# Reviewing a minibinder for cyclic pyranopterin monophosphate synthase 3

This site on bacterial cyclic pyranopterin monophosphate synthase 3 poses a mixed chemical problem. A helix exposes nonpolar side chains among basic ones, while the neighboring strand and loop present acids and backbone polar groups. A binder has to cover the greasy surface without leaving those polar groups short of partners.

Target sequence: MNDHDGVLTHLDEQGAARMVDVSAKAVTLRRARASGAVLMKPSTLDMICHGTAAKGDVIATARIAGIMAAKRTGELIPLCHPLGIEAVTVTLEPQGADRLSIAATVTTVARTGVEMEALTAVTVTALTVYDMCKAVDRAMTITDIRLDEKSGGRSGHYRRHDADVKPSDGGSTEDGC

Starting 63-residue minibinder: MKYYAKELLDEIIAQKGDGIVSSKDIERLIIEKNGGKPIEPFTKPPLYDEKEKKWYIDVEEKQ

Predicted starting complex, target first:
Amino acid sequence: MNDHDGVLTHLDEQGAARMVDVSAKAVTLRRARASGAVLMKPSTLDMICHGTAAKGDVIATARIAGIMAAKRTGELIPLCHPLGIEAVTVTLEPQGADRLSIAATVTTVARTGVEMEALTAVTVTALTVYDMCKAVDRAMTITDIRLDEKSGGRSGHYRRHDADVKPSDGGSTEDGC
Amino acid sequence: MKYYAKELLDEIIAQKGDGIVSSKDIERLIIEKNGGKPIEPFTKPPLYDEKEKKWYIDVEEKQ
Repeated sequence: MNDHDGVLTHLDEQGAARMVDVSAKAVTLRRARASGAVLMKPSTLDMICHGTAAKGDVIATARIAGIMAAKRTGELIPLCHPLGIEAVTVTLEPQGADRLSIAATVTTVARTGVEMEALTAVTVTALTVYDMCKAVDRAMTITDIRLDEKSGGRSGHYRRHDADVKPSDGGSTEDGC
Repeated sequence: MKYYAKELLDEIIAQKGDGIVSSKDIERLIIEKNGGKPIEPFTKPPLYDEKEKKWYIDVEEKQ
């Protein structure tokens, strides 16, 4: 799908999303997806996924921290203005034996894109994982923080090196913890 | 107001059934638990409750 008309409908703007100027709202809907990872010992990843970390549920805590950070990106990034965020979603999933993959998707209706909000969500999620687990794995490495996709702006659609079209035949796994 | 992070997420996941939790879902659930009163934006990172051994968020009612 090359248009985002359906996204406004799914973003719960009941009366406003379906009002007279639907095409203008569809053009101004902004979406960005970013990803990153934390590399760690297999035993650390196992502890995180089975919920046996000494300081409680790493996945739940890191997810919420990233969501909250996306909403405060304008306070952290000097050229980024505060935006009314429509939605932030953060996922954390094991990938192989030693990698916790993180992804964030942010949507808003605004004049500017939300790529910085998505990147901030991923970054703070990763930092939270590190902070909660550093007592048992100080060598964890936060890596691969990058923008995967953005859409809805004047420049149209951006997608990283066809990476967004690889997953179905490349054997990517989205099994969650 | 104190809301345990995992309990919020688990409740939302049970309600939606698809495993996807957005910031809007979290805000809606907290507003519902607060008698429908609006809330301030989240002002603090999650904190640890040593007595309950649980992480929580501290949310303020909108003035």

Every structure and binding effect described here comes from computation, not measurement.

In the starting model, binder L9, F42 and P46 lie along the target helix from A60 to M68, and binder W55 rests against target T61 and M132. Binder S23 hydrogen-bonds to the backbone of target V88. Salt bridges join binder K6, K24 and E27 to target D57, E86 and K71, respectively. Each round makes one change to the running best and is judged against it, and only improvements are carried forward.

## Round 1: G19K

G19K is predicted to improve binding and joins the running best. The glycine, in a binder loop, has no steady contact with the target, and the lysine only grazes target R63. So light a touch between two positive residues does not explain the gain.

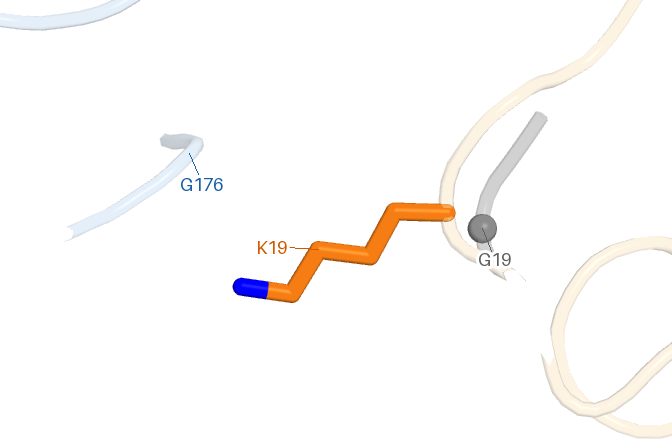
G19K is shown with target G176; in the close-ups, the old side chain is gray, the new one orange and target residues blue. These views use one predicted model apiece and draw its polar contacts as dashes; the text goes by what most predictions agree on, which may be fewer bonds.

## Round 2: K6N

K6N makes a far poorer predicted binder. From the binder's first helix, lysine lies against target D57 and A60, whereas asparagine reaches only D57. The shorter, neutral side chain also cannot form the salt bridge seen in the starting model, which probably adds to the loss.

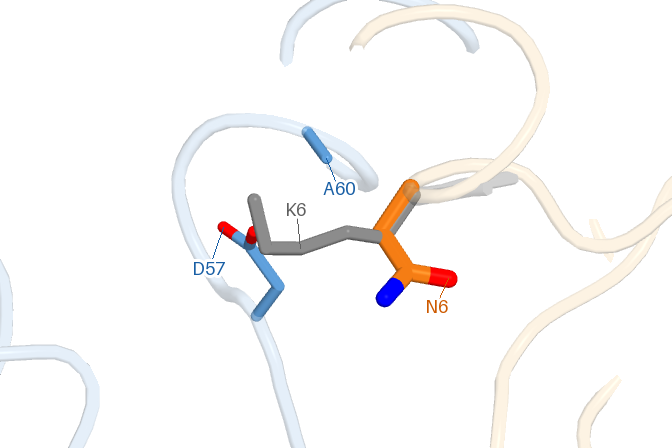
K6N is shown with target D57 and A60.

## Round 3: R28K

R28K leaves predicted binding essentially unchanged and is not kept. Neither arginine nor lysine makes a lasting target contact from this spot on the binder's second helix. The charge is conserved too, so the interface likely sees little difference.

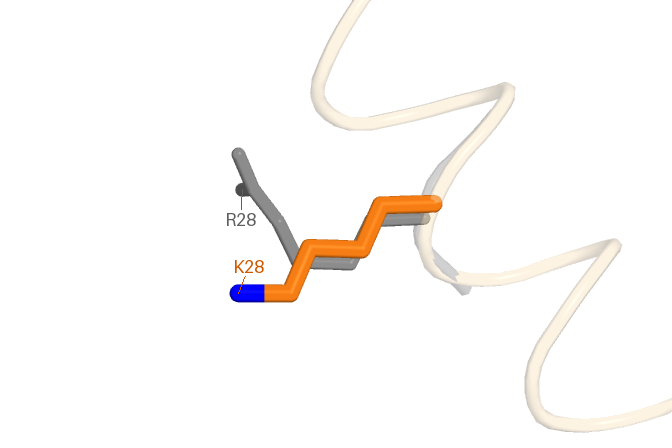
R28K is shown with no target residue near enough to draw.

## Round 4: W55Q

W55Q is predicted to impair binding severely. On the binder's third strand, both residues hydrogen-bond to the backbone of target K55 and touch target T61 and M132. Since the partners stay the same, the difference may lie in how well they are covered: a broad indole ring can bury much more nonpolar surface than a flexible amide side chain.

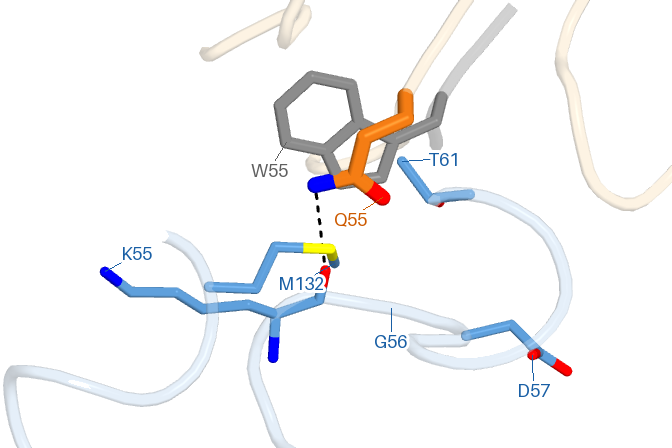
W55Q is shown among target K55, G56, D57, T61 and M132.

## Round 5: K24G

With K24G, the design is a poorer predicted binder. Lysine on the binder's second helix forms a salt bridge with target E86, and glycine offers no steady contact in its place. Losing the charge pair is the likely cost, though glycine may also loosen the helix.

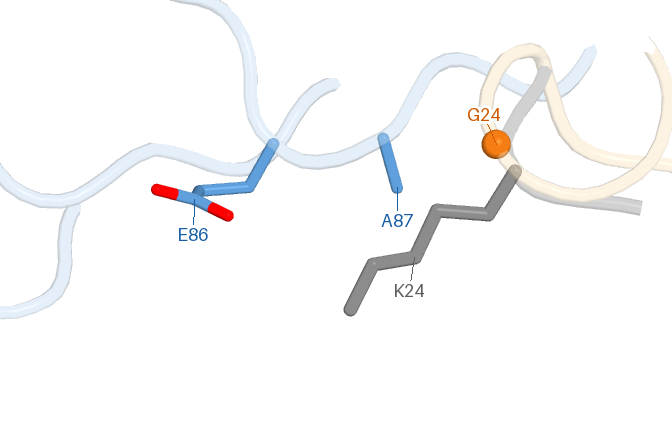
K24G is shown beside target E86 and A87.

## Round 6: L9P

L9P is predicted to diminish binding sharply. Leucine on the binder's first helix sits against target A60 and I64, but the proline variant cannot be placed on the target with confidence. Proline lacks the backbone NH that helical hydrogen bonding needs, so it plausibly distorts this part of the binder.

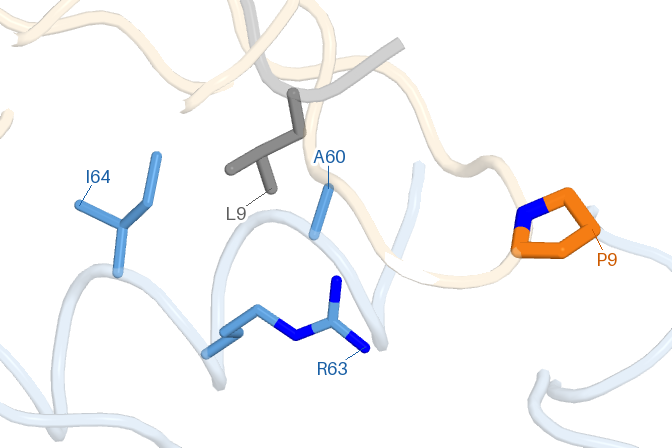
L9P is overlaid on the earlier design's pose, with target A60, R63 and I64.

## Round 7: A5K

A5K yields a much poorer predicted binder. Alanine, also on the binder's first helix, just brushes target I64. With lysine the model finds no reliable binding arrangement, leaving no new contacts to interpret. A long, charged side chain may simply not fit so close to the target helix.

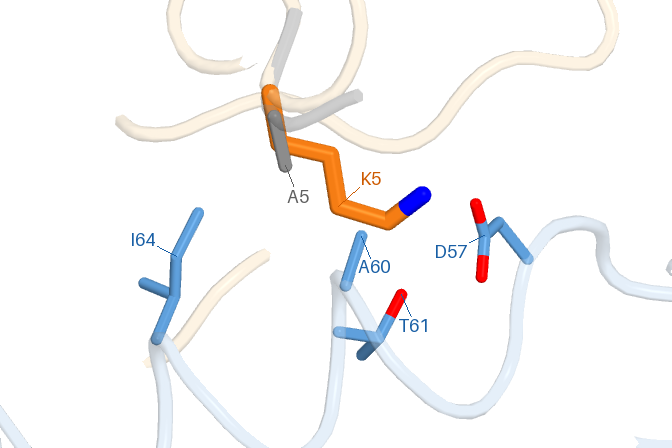
A5K is shown with target D57, A60, T61 and I64.

## Round 8: L9V

L9V is predicted to boost binding, and the running best becomes G19K+L9V. Valine keeps leucine's contacts with target A60 and I64, while binder V21 now settles against target R63. The shorter side chain may let the neighboring surfaces sit closer while still covering the nonpolar patch.

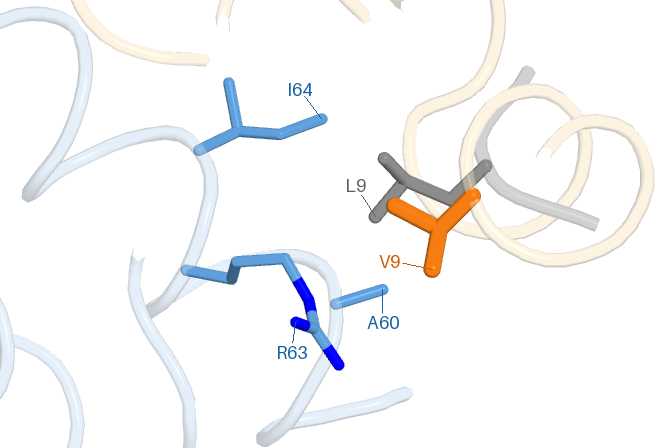
L9V is shown against target A60, R63 and I64.

## Round 9: V21Y

V21Y is predicted to impair binding greatly. Tyrosine preserves this binder loop's contact with target R63 and adds a hydrogen bond to it, while binder I57 meets target M68. These additions do not account for the loss. One possibility is that the large ring fits awkwardly in a space suited to valine.

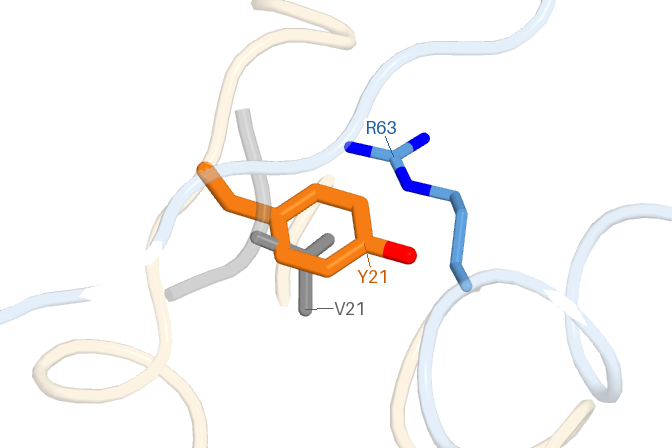
V21Y is shown next to target R63.

## Round 10: V21A

V21A gives a far poorer predicted binder. Where valine rests against target R63, alanine only skims R63 and I67, and a new contact between binder K24 and target A87 does not compensate. Taken with the tyrosine result, this suggests that binder position 21 needs a closely matched side chain.

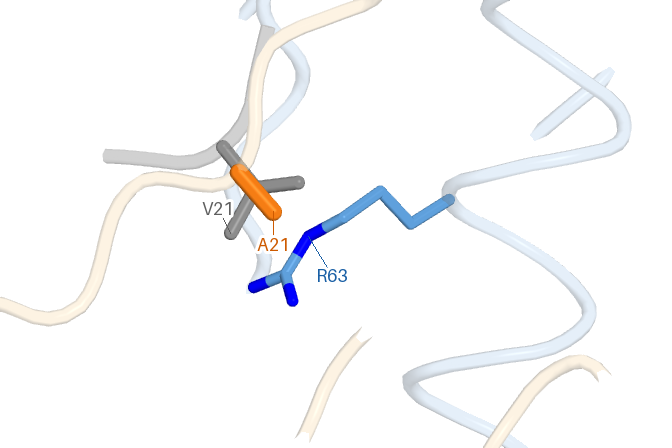
V21A is shown with target R63.

## Round 11: T43G

T43G is predicted to diminish binding. Threonine in this binder loop leans on target K71 and R72, whereas glycine makes only glancing contact with target M68 and R72. Binder I57 gains a contact with M68. The threonine probably helps by covering the long basic side chains, and glycine may also leave the loop more mobile.

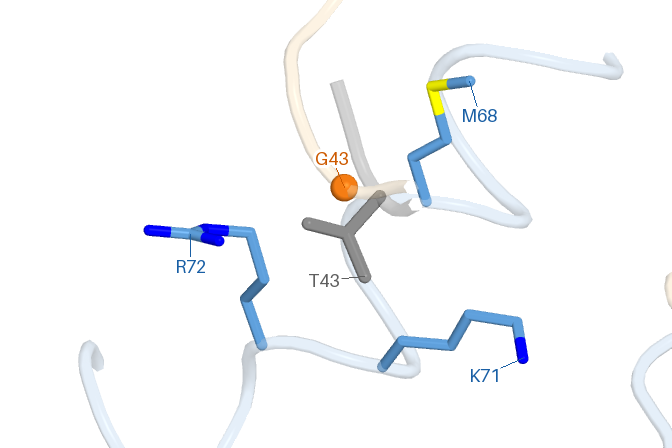
T43G is shown near target M68, K71 and R72.

## Round 12: E27S

The E27S variant is a poorer predicted binder. Neither residue on the binder's second helix holds a steady target contact in this comparison, although the glutamate pairs with target K71 in the starting model.

Elsewhere, binder V9 loses target I64, and binder T43 loses target K71 and R72. Binder A5, S23 and K24 pick up target A60, I67 and A87, respectively. Removing a negative charge near K71 may shift how the binder sits.

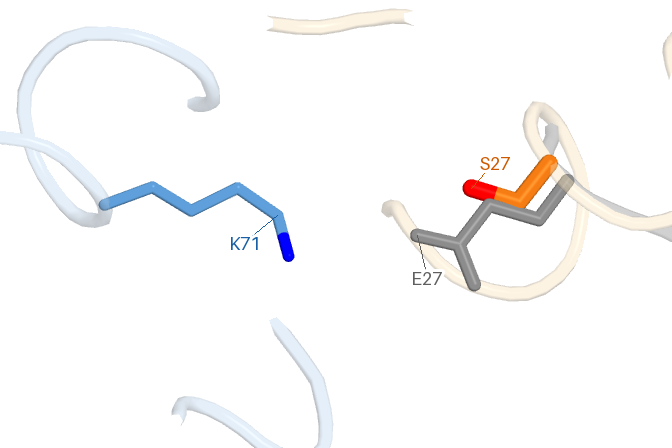
E27S is shown with target K71.

## Round 13: A5L

A5L is predicted to impair binding heavily. Alanine lightly touches target A60, T61 and I64, and leucine presses more fully on the latter two. Binder F42 gains target K71, but binder P46 trades target T61 for M68, and binder T43 leaves target K71 and R72. As with lysine, added bulk at this position appears to disturb the wider fit.

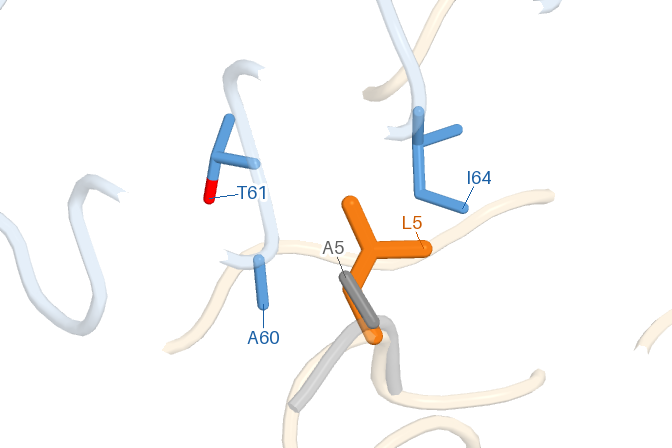
A5L is shown against target A60, T61 and I64.

## Round 14: K6M

K6M produces a much poorer predicted binder. Methionine retains lysine's contact with target D57 and adds target G56, while binder I57 reaches target M68. Methionine is close to lysine in length but, like asparagine, uncharged. Together the two variants suggest that positive charge beside D57 is what counts.

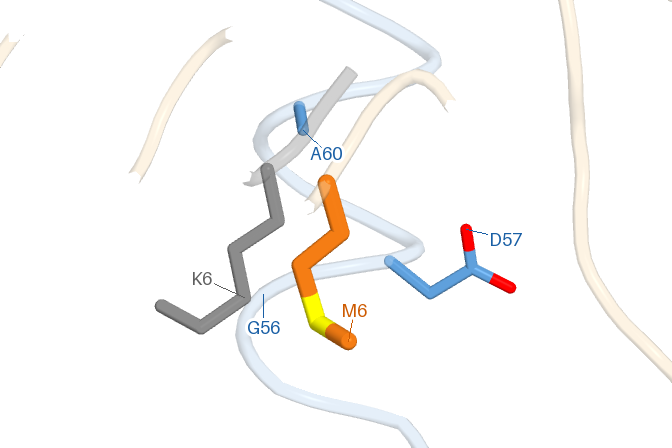
K6M is shown with target G56, D57 and A60.

## Round 15: I20E

I20E is predicted to improve binding, making G19K+L9V+I20E the running best. Both side chains lie against target T89 from a binder loop, so the new contacts arise elsewhere. Binder K19 and F42 form backbone hydrogen bonds to target R63 and K71, respectively, and binder K24 meets target A87. Glutamate may suit this polar edge better than isoleucine and allow a small resettling of the binder.

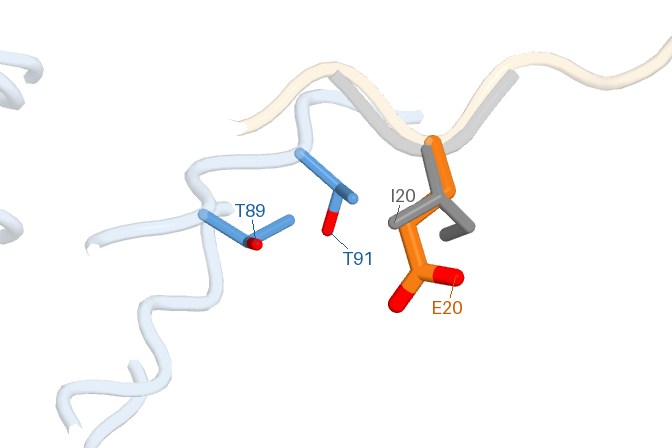
I20E is shown beside target T89 and T91.

## Round 16: E27I

E27I is predicted to diminish binding steeply. In the running best, the binder's glutamate forms a salt bridge with target K71, while isoleucine finds no stable partner. Binder F42 gains side-by-side contact with target I67 and K71, but both backbone hydrogen bonds from round 15 disappear, and binder V9 loses target I64. Both replacements of E27 thus point to an acid that helps position the binder.

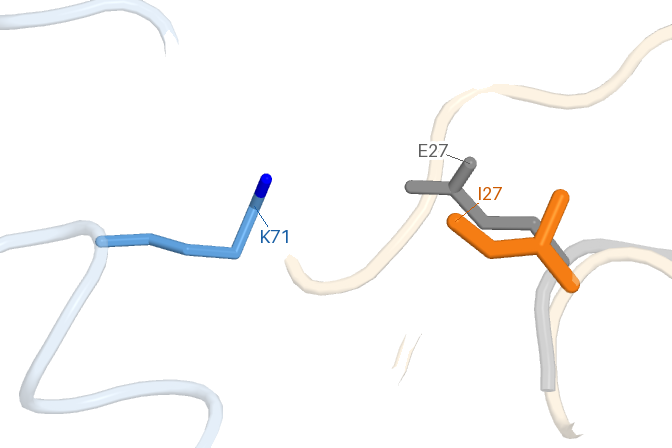
E27I is shown near target K71.

## Round 17: V21T

V21T leaves the design a far poorer predicted binder. Threonine touches target R63 as valine does, and binder I57 gains target M68, but binder F42 loses its backbone hydrogen bond to target K71. Threonine nearly matches valine in shape, with a hydroxyl replacing a methyl, so this loop position seems to need nonpolar character as well as a suitable size.

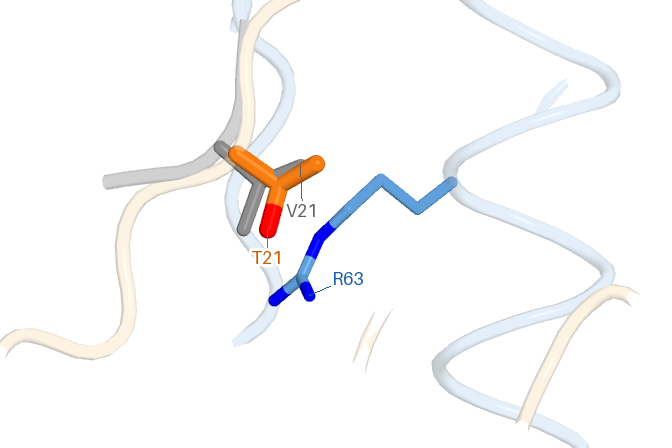
V21T is shown beside target R63.

## Final design: G19K+L9V+I20E

The best design overall carries G19K+L9V+I20E. It is a far better predicted binder than the start, and its interface is modelled with confidence. In this model, binder K19 also forms a salt bridge with target E93, a possible benefit not evident in round 1.

Final sequence: MKYYAKELVDEIIAQKGDKEVSSKDIERLIIEKNGGKPIEPFTKPPLYDEKEKKWYIDVEEKQ

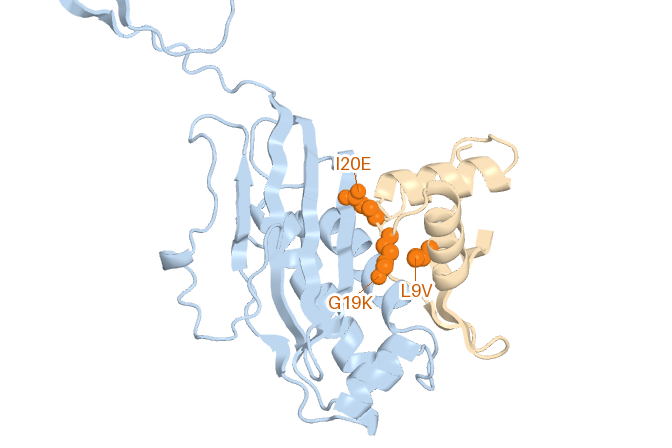
The final complex shows the target in pale blue, the binder in pale orange and the side chains of G19K+L9V+I20E as orange spheres.

## What this target wants from a binder

Along the target helix, the predictions favor compact nonpolar side chains: alanine at binder position 5, valine at 9 against target A60 and I64, and valine at 21 against target R63. Bulk is favored at binder position 55, where tryptophan covers target T61 and M132.

Around that core they favor complementary charges, with binder K6, K24 and E27 facing target D57, E86 and K71. In the binder's loops, lysine at 19, glutamate at 20 and threonine at 43 are preferred to the alternatives tried. Binder S23, I26, F42, P46 and Y48 also contact the target, but their preferences remain untested. Binder position 28 accepts arginine or lysine.

The predictions argue against enlarging binder position 5, putting proline at 9, replacing the ring at 55 with glutamine, trimming 43 to glycine or neutralizing the charges at 6, 24 and 27. At position 21, larger, smaller and more polar replacements all fare badly. Extra contacts alone are a poor guide, since several variants gain them while losing predicted binding.